# Substitutions in an antibody Fv directed at a HypC/HybG/HupF chaperone

The target was a HypC/HybG/HupF family hydrogenase formation chaperone from Pseudomonadota.

Target sequence: MCLGVPMRITEIEGFNARCEARGIERKASLFLLQHENLQVGDMVMIHVGHAIQKMTEEEAQTAWDLYDEMFEAEAAEREAAAQAGDHVGAGHARDRAKG

Starting Fv, numbered sequentially along each chain: VH: QVELVQSGAEVKKPGESLKISCKGSGYDFDDLLIGWVRQAPGKGLEWMGIILVYNSVTRYSPSFQGQVTISADKSISTAYLQWSSLKASDTAMYYCARLLLTEDNLFFAYWGQGTLVTVSS VL: DIALTQPASVSGSPGQSITISCTGTSSNIGGYNGVSWYQQHPGKAPKLMIYEDSKRPSGVSNRFSGSKSGNTASLTISGLQAEDEADYYCSSIDEILSEFVFGGGTKLTVL

Modelled complex:
């Protein structure tokens, strides 16, 4: 399952953009959002290489805060599983799928 | 393997409504960008619009804006093209296609078999 | 006016090479988005033959090649075979109008 990722437009060439978030740069198509008059500096949600929604700075930060909470919860589960396995030496962490 | 299966041929009268479907299989439908393309008898190809199934964001060709509705139901991996009031000039073959995005290219990679719509008195 | 110009028809003999042209403007063929080519046999859906000006999808014979110079794209079919007889369409995105545009199609006859 792939969630949308908030990114900032840093370059536009035709309907193609370069976008950045957290030091990672990606190409994206702006074709679906032509009517939004997107500009360099705008925040967009990216899904499978497409800009699918224009975002405010606050909306983008809220989305990233949610992702950070999910990553922290997954890390805590892995640490708990690893600690539970230490006593037996044969145990190993079991990832729990989040739906 | 990518498959798009369209609903069957339709014979309609002017003024009637119609909704035709394009069902996807063999991949994650939420990631699909689906386009509709018209081909009038003996004529070439015309794009009508595209939809991203993930959030139903839709882009119409100006020639078809307000003329048709494009929608999707991701729970059954299906995209739709519909008219509220058909005209004789809507007689054509209608294709759905999956678009792919590669680097700087957006193109119609995989095509359904087509749905023939005939509108006549 | 978004019209990509293709010849209405071309023909060649088995084993020969032919080229189908597709001419547009700097806002479509000559722009940043690549040109794609589609083959359509009578009564069948189109099939992608070329994308990004010159790339072939998996399963398309290397007898098909694409190129672009300025505002004109070309599809070249070498070693013509009877099954190549079909209609061929070029396509691009017009960046000013924000539309997909298709050529009018070229009927290829193999004599």
């Amino acid at each position: 399952m792939c969630l949308g990722v908030p990114m900032r437009i840093t370059e536009i060439e035709g309907f193609n953009a370069r976008c950045e978030a957290r030091g990672i740069e990606r190409k994206a198509s702006l074709f679906l959002l032509q009517h939004e008059n997107l500009q360099v500096g705008d925040m967009v949600m990216i899904h499978v290489g497409h800009a699918i929604q224009k975002m405010t700075e606050e909306e983008a930060q809220t989305a990233w805060d949610l992702y950070d909470e999910m990553f922290e919860a997954e890390a805590a589960e892995r640490e708990a599983a690893a600690q539970a396995g230490d006593h037996v030496g044969a145990g190993h962490a079991r990832d729990r799928a989040k739906g | 393997q990518v498959e798009l299966v369209q609903s069957g041929a339709e014979v309609k009268k002017p003024g009637e409504s119609l909704k035709i479907s394009c069902k996807g299989s063999g991949y994650d439908f939420d990631d699909l960008l689906i386009g509709w393309v018209r081909q009038a008898p003996g004529k070439g190809l015309e794009w009508m619009g595209i939809i991203l199934v993930y959030n139903s964001v839709t882009r119409y060709s100006p020639s078809f804006q307000g003329q048709v509705t494009i929608s999707a139901d991701k729970s059954i991996s299906t995209a739709y093209l519909q008219w509220s009031s058909l005209k004789a000039s809507d007689t054509a073959m209608y294709y759905c296609a999956r678009l792919l995005l590669t680097e700087d290219n957006l193109f119609f990679a995989y095509w359904g078999q087509g749905t023939l719509v005939t509108v006549s008195s | 006016d978004i019209a990509l110009t293709q010849p209405a028809s071309v023909s060649g003999s088995p084993g020969q090479s032919i080229t189908i042209s597709c001419t547009g403007t700097s806002s479509n063929i000559g722009g940043y988005n690549g040109v794609s080519w589609y083959q359509q046999h009578p009564g069948k859906a189109p099939k992608l033959m070329i994308y990004e000006d010159s790339k072939r999808p998996s399963g398309v014979s290397n007898r098909f090649s694409g190129s672009k110079s300025g505002n004109t794209a070309s599809l070249t079919i070498s070693g013509l075979q009877a099954e190549d007889e079909a209609d061929y369409y070029c396509s691009s995105i017009d960046e000013i109008l924000s539309e997909f545009v298709f050529g009018g199609g070229t009927k290829l006859t193999v004599l």

All structures and outcomes were computed rather than measured, with each substitution judged from the predicted interface.

## Light E95->R

Light E95->R was predicted to stabilize the complex. The glutamate, in CDR-L3, had only grazed target G14, whereas the arginine packed against target F15. Elsewhere, heavy E103 gained contact with target K27, and light Y32 lost its hold on target E13. A longer side chain, with a positive charge near that acidic residue, plausibly suited the site. R95 entered the working design.

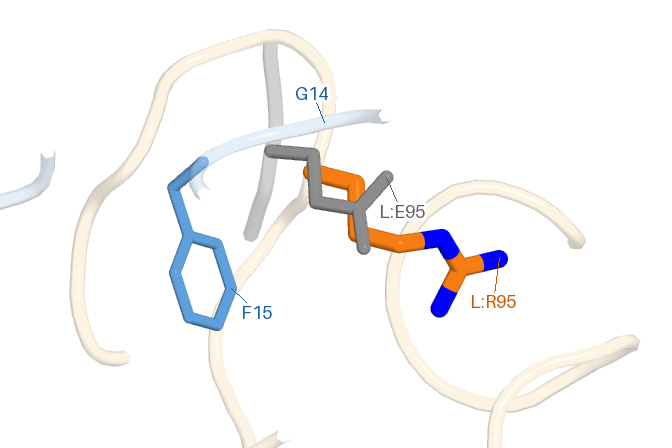
Light E95->R beside target G14 and F15, with the old side chain gray, the new one orange and target residues blue. In every panel, a dashed line is a polar contact in that particular model; the discussion ignores those that don't recur across predictions.

## Heavy N105->H

Heavy N105->H left computed binding essentially unchanged and was not kept. The CDR-H3 asparagine had brushed target F15, and histidine found no consistent partner. The salt bridge between heavy D104 and target K27 disappeared without evident cost.

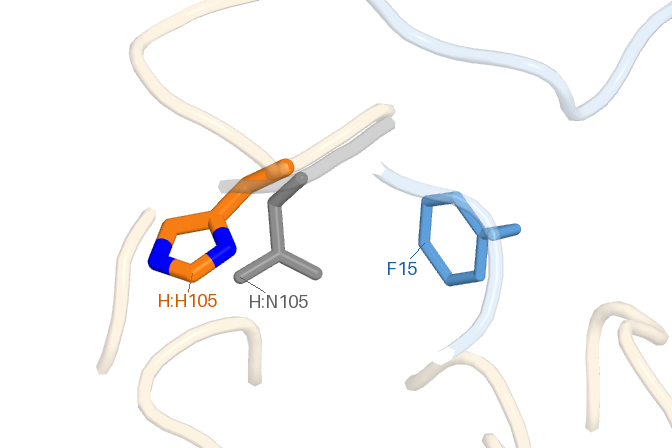
Heavy N105->H near target F15.

## Heavy R59->D

With heavy R59->D, computed binding went down sharply. The CDR-H2 arginine had packed against target F31 and Q34, hydrogen-bonding to Q34 and to the F31 backbone. The variant could not be placed reliably, so its contacts were unknown, but a short, acidic side chain probably offered neither the reach nor the hydrogen-bond donors of arginine.

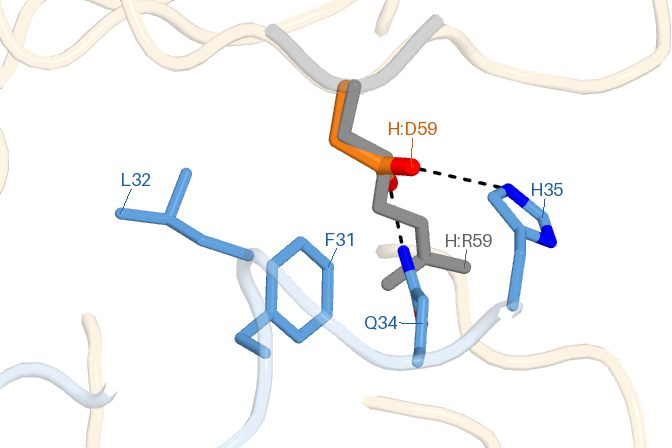
Heavy R59->D with target F31, L32, Q34 and H35.

## Heavy N55->F

The heavy N55->F variant ranked better and became the working design. This CDR-H2 position gave up a hydrogen bond to the backbone of target I52 but still packed against that residue, and the ring also reached target H47. The broader contact may have outweighed the packing lost by heavy L33 on target L32 and by heavy Y54 on target H47 and I52.

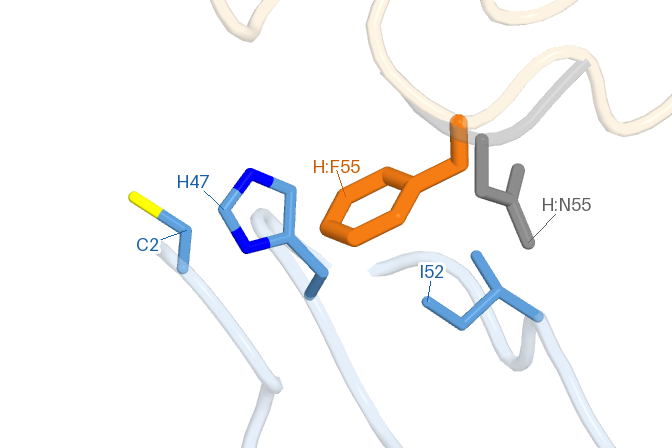
Heavy N55->F with target C2, H47 and I52.

## Light F100->T

Light F100->T was predicted to destabilize the complex severely. The CDR-L3 phenylalanine had rested against target F31, which the small, polar threonine scarcely reached. Heavy D104 also lost its bonds to target N16 and K27. Removing the ring probably left the hydrophobic surface of target F31 poorly covered.

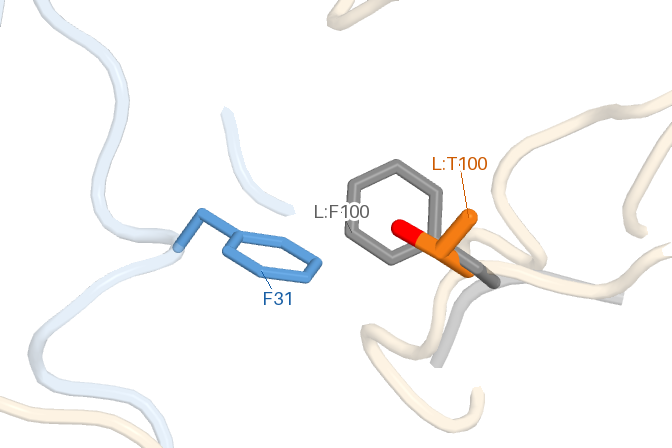
Light F100->T beside target F31.

## Heavy R59->Y

Heavy R59->Y ranked worse than the working design. Tyrosine preserved the packing against target F31, L32 and Q34 and added H35, while light S98 exchanged packing for a hydrogen bond to target Q34. Arginine's bond to the target F31 backbone was lost, however, and the added contacts apparently did not compensate.

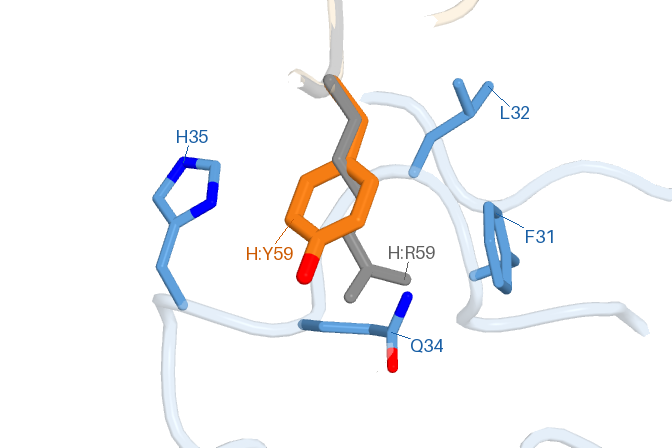
Heavy R59->Y among target F31, L32, Q34 and H35.

## Heavy F55->E

Computed binding held level with heavy F55->E, so phenylalanine stayed. Glutamate kept the packing against target H47 and I52 and hydrogen-bonded to H47, while heavy D30 lost its contacts with that histidine. The gain and loss may have cancelled, and an aromatic ring seemed unnecessary here.

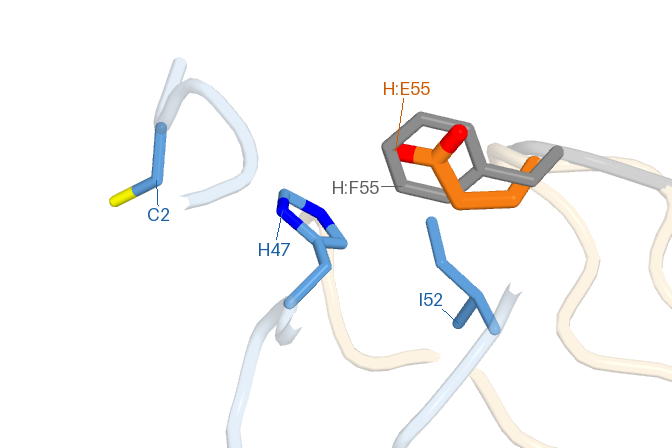
Heavy F55->E near target C2, H47 and I52.

## Heavy F55->D and light L97->I

Computed binding went up when heavy F55->D was combined with light L97->I, and both were carried forward. Aspartate, like glutamate, hydrogen-bonded to target H47 and packed against H47 and I52. Heavy L52 gained contact with target V48 and heavy Y54 with target M1, although heavy D30 lost its backbone hydrogen bond to target H47. Light residue 97, in CDR-L3, only skimmed target Q34 before and after. The shorter acid may have let CDR-H2 settle more closely, but neither substitution was tested alone.

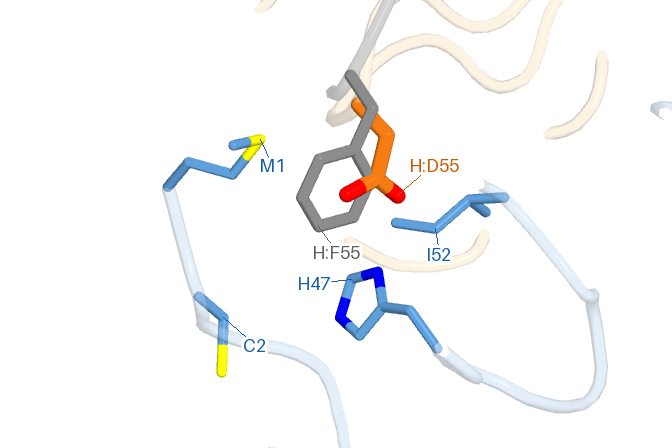
Heavy F55->D with target M1, C2, H47 and I52.

## Heavy T58->I

Heavy T58->I made no appreciable difference to the ranking and was set aside. Both side chains at this CDR-H2 position made only marginal contact with target L32, so the added hydrophobic surface probably had little to cover.

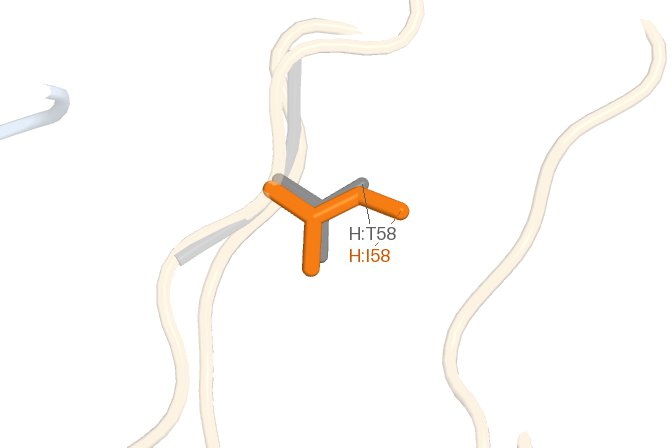
Heavy T58->I, with no target residue near enough to draw.

## Heavy R59->L

A less stable complex was predicted for heavy R59->L. Leucine still lay against target F31, L32 and Q34 but could not hydrogen-bond to the F31 backbone. Heavy W47 also lost contact with target F31, and heavy D104 its bond to target N16. As with tyrosine, packing alone appeared insufficient.

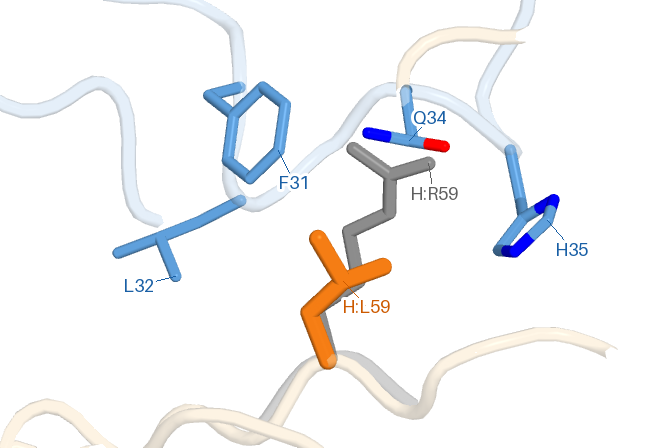
Heavy R59->L beside target F31, L32, Q34 and H35.

## Heavy L101->Q

The heavy L101->Q variant ranked about level with the working design and was not adopted. The CDR-H3 leucine had packed against target S29, G49 and H50. Glutamine lost the first of these but hydrogen-bonded to the G49 backbone, apparently an even exchange.

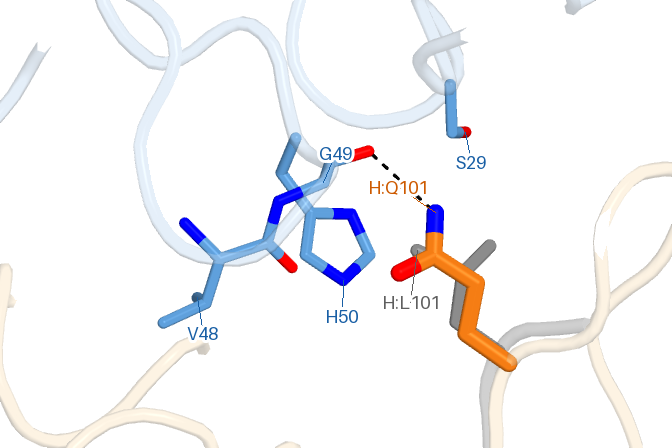
Heavy L101->Q with target S29, V48, G49 and H50.

## Heavy D55->L and heavy D104->Y

Together, heavy D55->L and D104->Y lowered computed binding. Leucine retained the packing against target H47 and I52 without the hydrogen bond to H47. Tyrosine, in CDR-H3, retained the backbone hydrogen bond to target N16 without the salt bridge to target K27. Heavy L52 also lost contact with target V48 and H50. Either substitution, or both, could have been responsible.

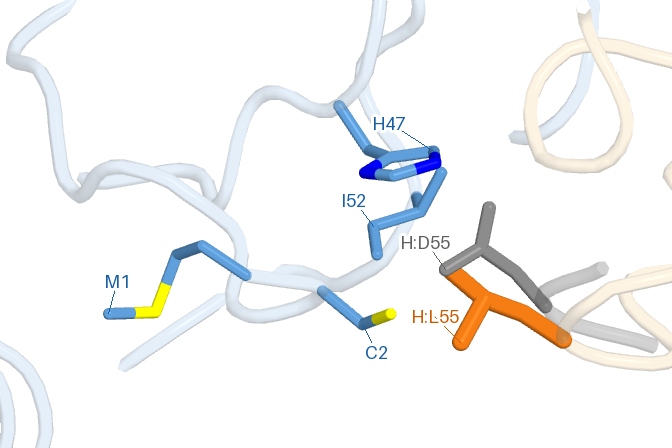
Heavy D55->L near target M1, C2, H47 and I52.

## Heavy I50->M and light I93->Y

The variant pairing heavy I50->M with light I93->Y ranked far worse. Methionine, in CDR-H2, kept the contacts with target F31 and L32. Tyrosine, in CDR-L3, kept those with target F15 and F31 and added packing and a hydrogen bond to Q34. However, the salt bridges from heavy D104 to target K27 and from light R95 to target E13, both present in the working design by then, were lost. The reshaped side chains may have shifted the fit around target F31, though their effects could not be separated.

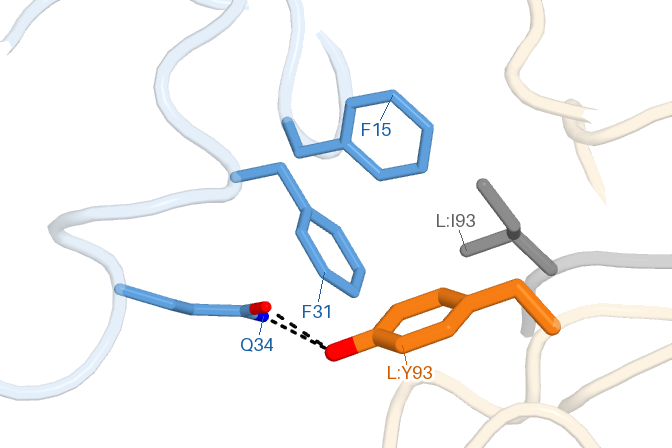
Light I93->Y with target F15, F31 and Q34.

## Heavy Y54->I

Predicted stability was much the same after heavy Y54->I, and tyrosine was retained. This CDR-H2 position traded contact with target M1 for contact with target H47, suggesting some tolerance of side-chain shape.

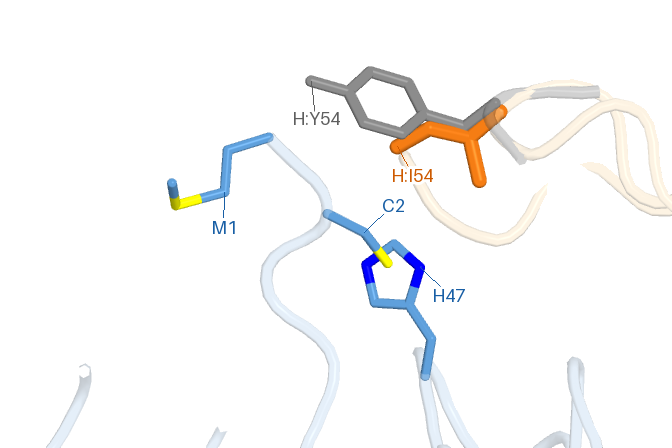
Heavy Y54->I beside target M1, C2 and H47.

## Heavy R59->M

Computed binding went down with heavy R59->M. Although long and flexible enough to pack against target F31, L32 and Q34, methionine lacked arginine's hydrogen bond to the F31 backbone. Tyrosine and leucine had shared this deficit, pointing to that bond, or to the positive charge, as the likely advantage of arginine.

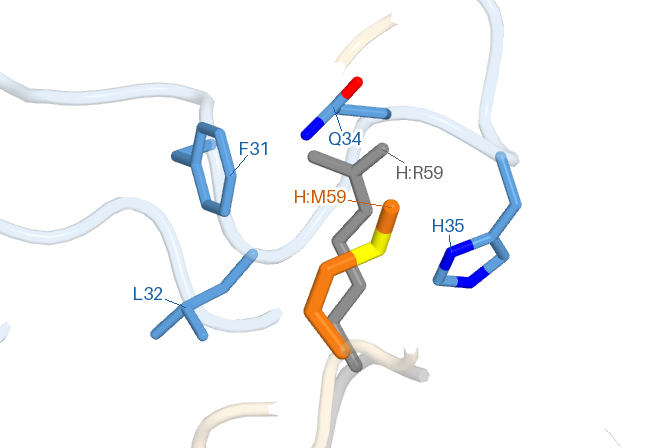
Heavy R59->M with target F31, L32, Q34 and H35.

## Heavy L52->V and heavy V57->L

Heavy L52->V with heavy V57->L was predicted to destabilize the complex greatly. Within CDR-H2, L52 had packed against target L32, V48 and H50, and heavy V57 against target L32 and I52. No dependable binding arrangement emerged for the variant, so new contacts could not explain the result. Because both positions stayed hydrophobic, shape probably mattered at one or both.

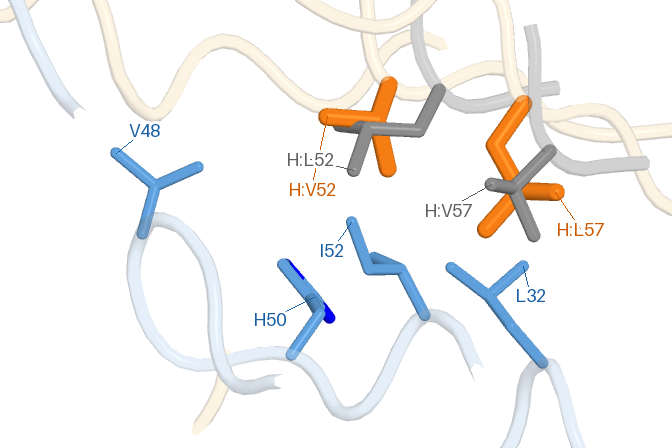
Heavy L52->V and V57->L with target L32, V48, H50 and I52.

## The final design and what the target favors

The best design carried heavy N55->D, light E95->R and light L97->I. It ranked far better than the starting Fv, and its interface was predicted with confidence.

Final sequence: VH: QVELVQSGAEVKKPGESLKISCKGSGYDFDDLLIGWVRQAPGKGLEWMGIILVYDSVTRYSPSFQGQVTISADKSISTAYLQWSSLKASDTAMYYCARLLLTEDNLFFAYWGQGTLVTVSS VL: DIALTQPASVSGSPGQSITISCTGTSSNIGGYNGVSWYQQHPGKAPKLMIYEDSKRPSGVSNRFSGSKSGNTASLTISGLQAEDEADYYCSSIDRIISEFVFGGGTKLTVL

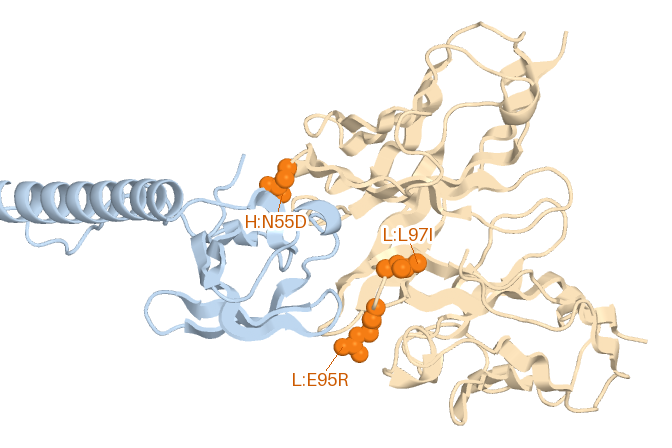
The final complex, with the target pale blue, the binder pale orange and side chains that differ from the start as orange spheres.

The predictions favored a closely fitted hydrophobic surface around target F31 and L32, supplied by heavy W47, I50, L52, V57 and L106 and light I93 and F100. Phenylalanine was strongly preferred to threonine at light 100. At heavy 59, arginine, which both packed and hydrogen-bonded to the target backbone, outranked every replacement tried.

Around this core, they favored arginine at light 95, beside target E13 and F15, and a side chain at heavy 55 that engaged target H47 as well as I52. Phenylalanine and glutamate served comparably there, and aspartate ranked best when accompanied by light I97. Heavy 54, 58, 101 and 105 each tolerated the substitution tried, without benefit.

The changes to avoid, according to the predictions, were replacing heavy R59, especially with aspartate, and removing the ring of light F100. Also disfavored were the paired loss of heavy D55 and D104 and the paired reshaping of heavy I50 with light I93, or of heavy L52 with heavy V57.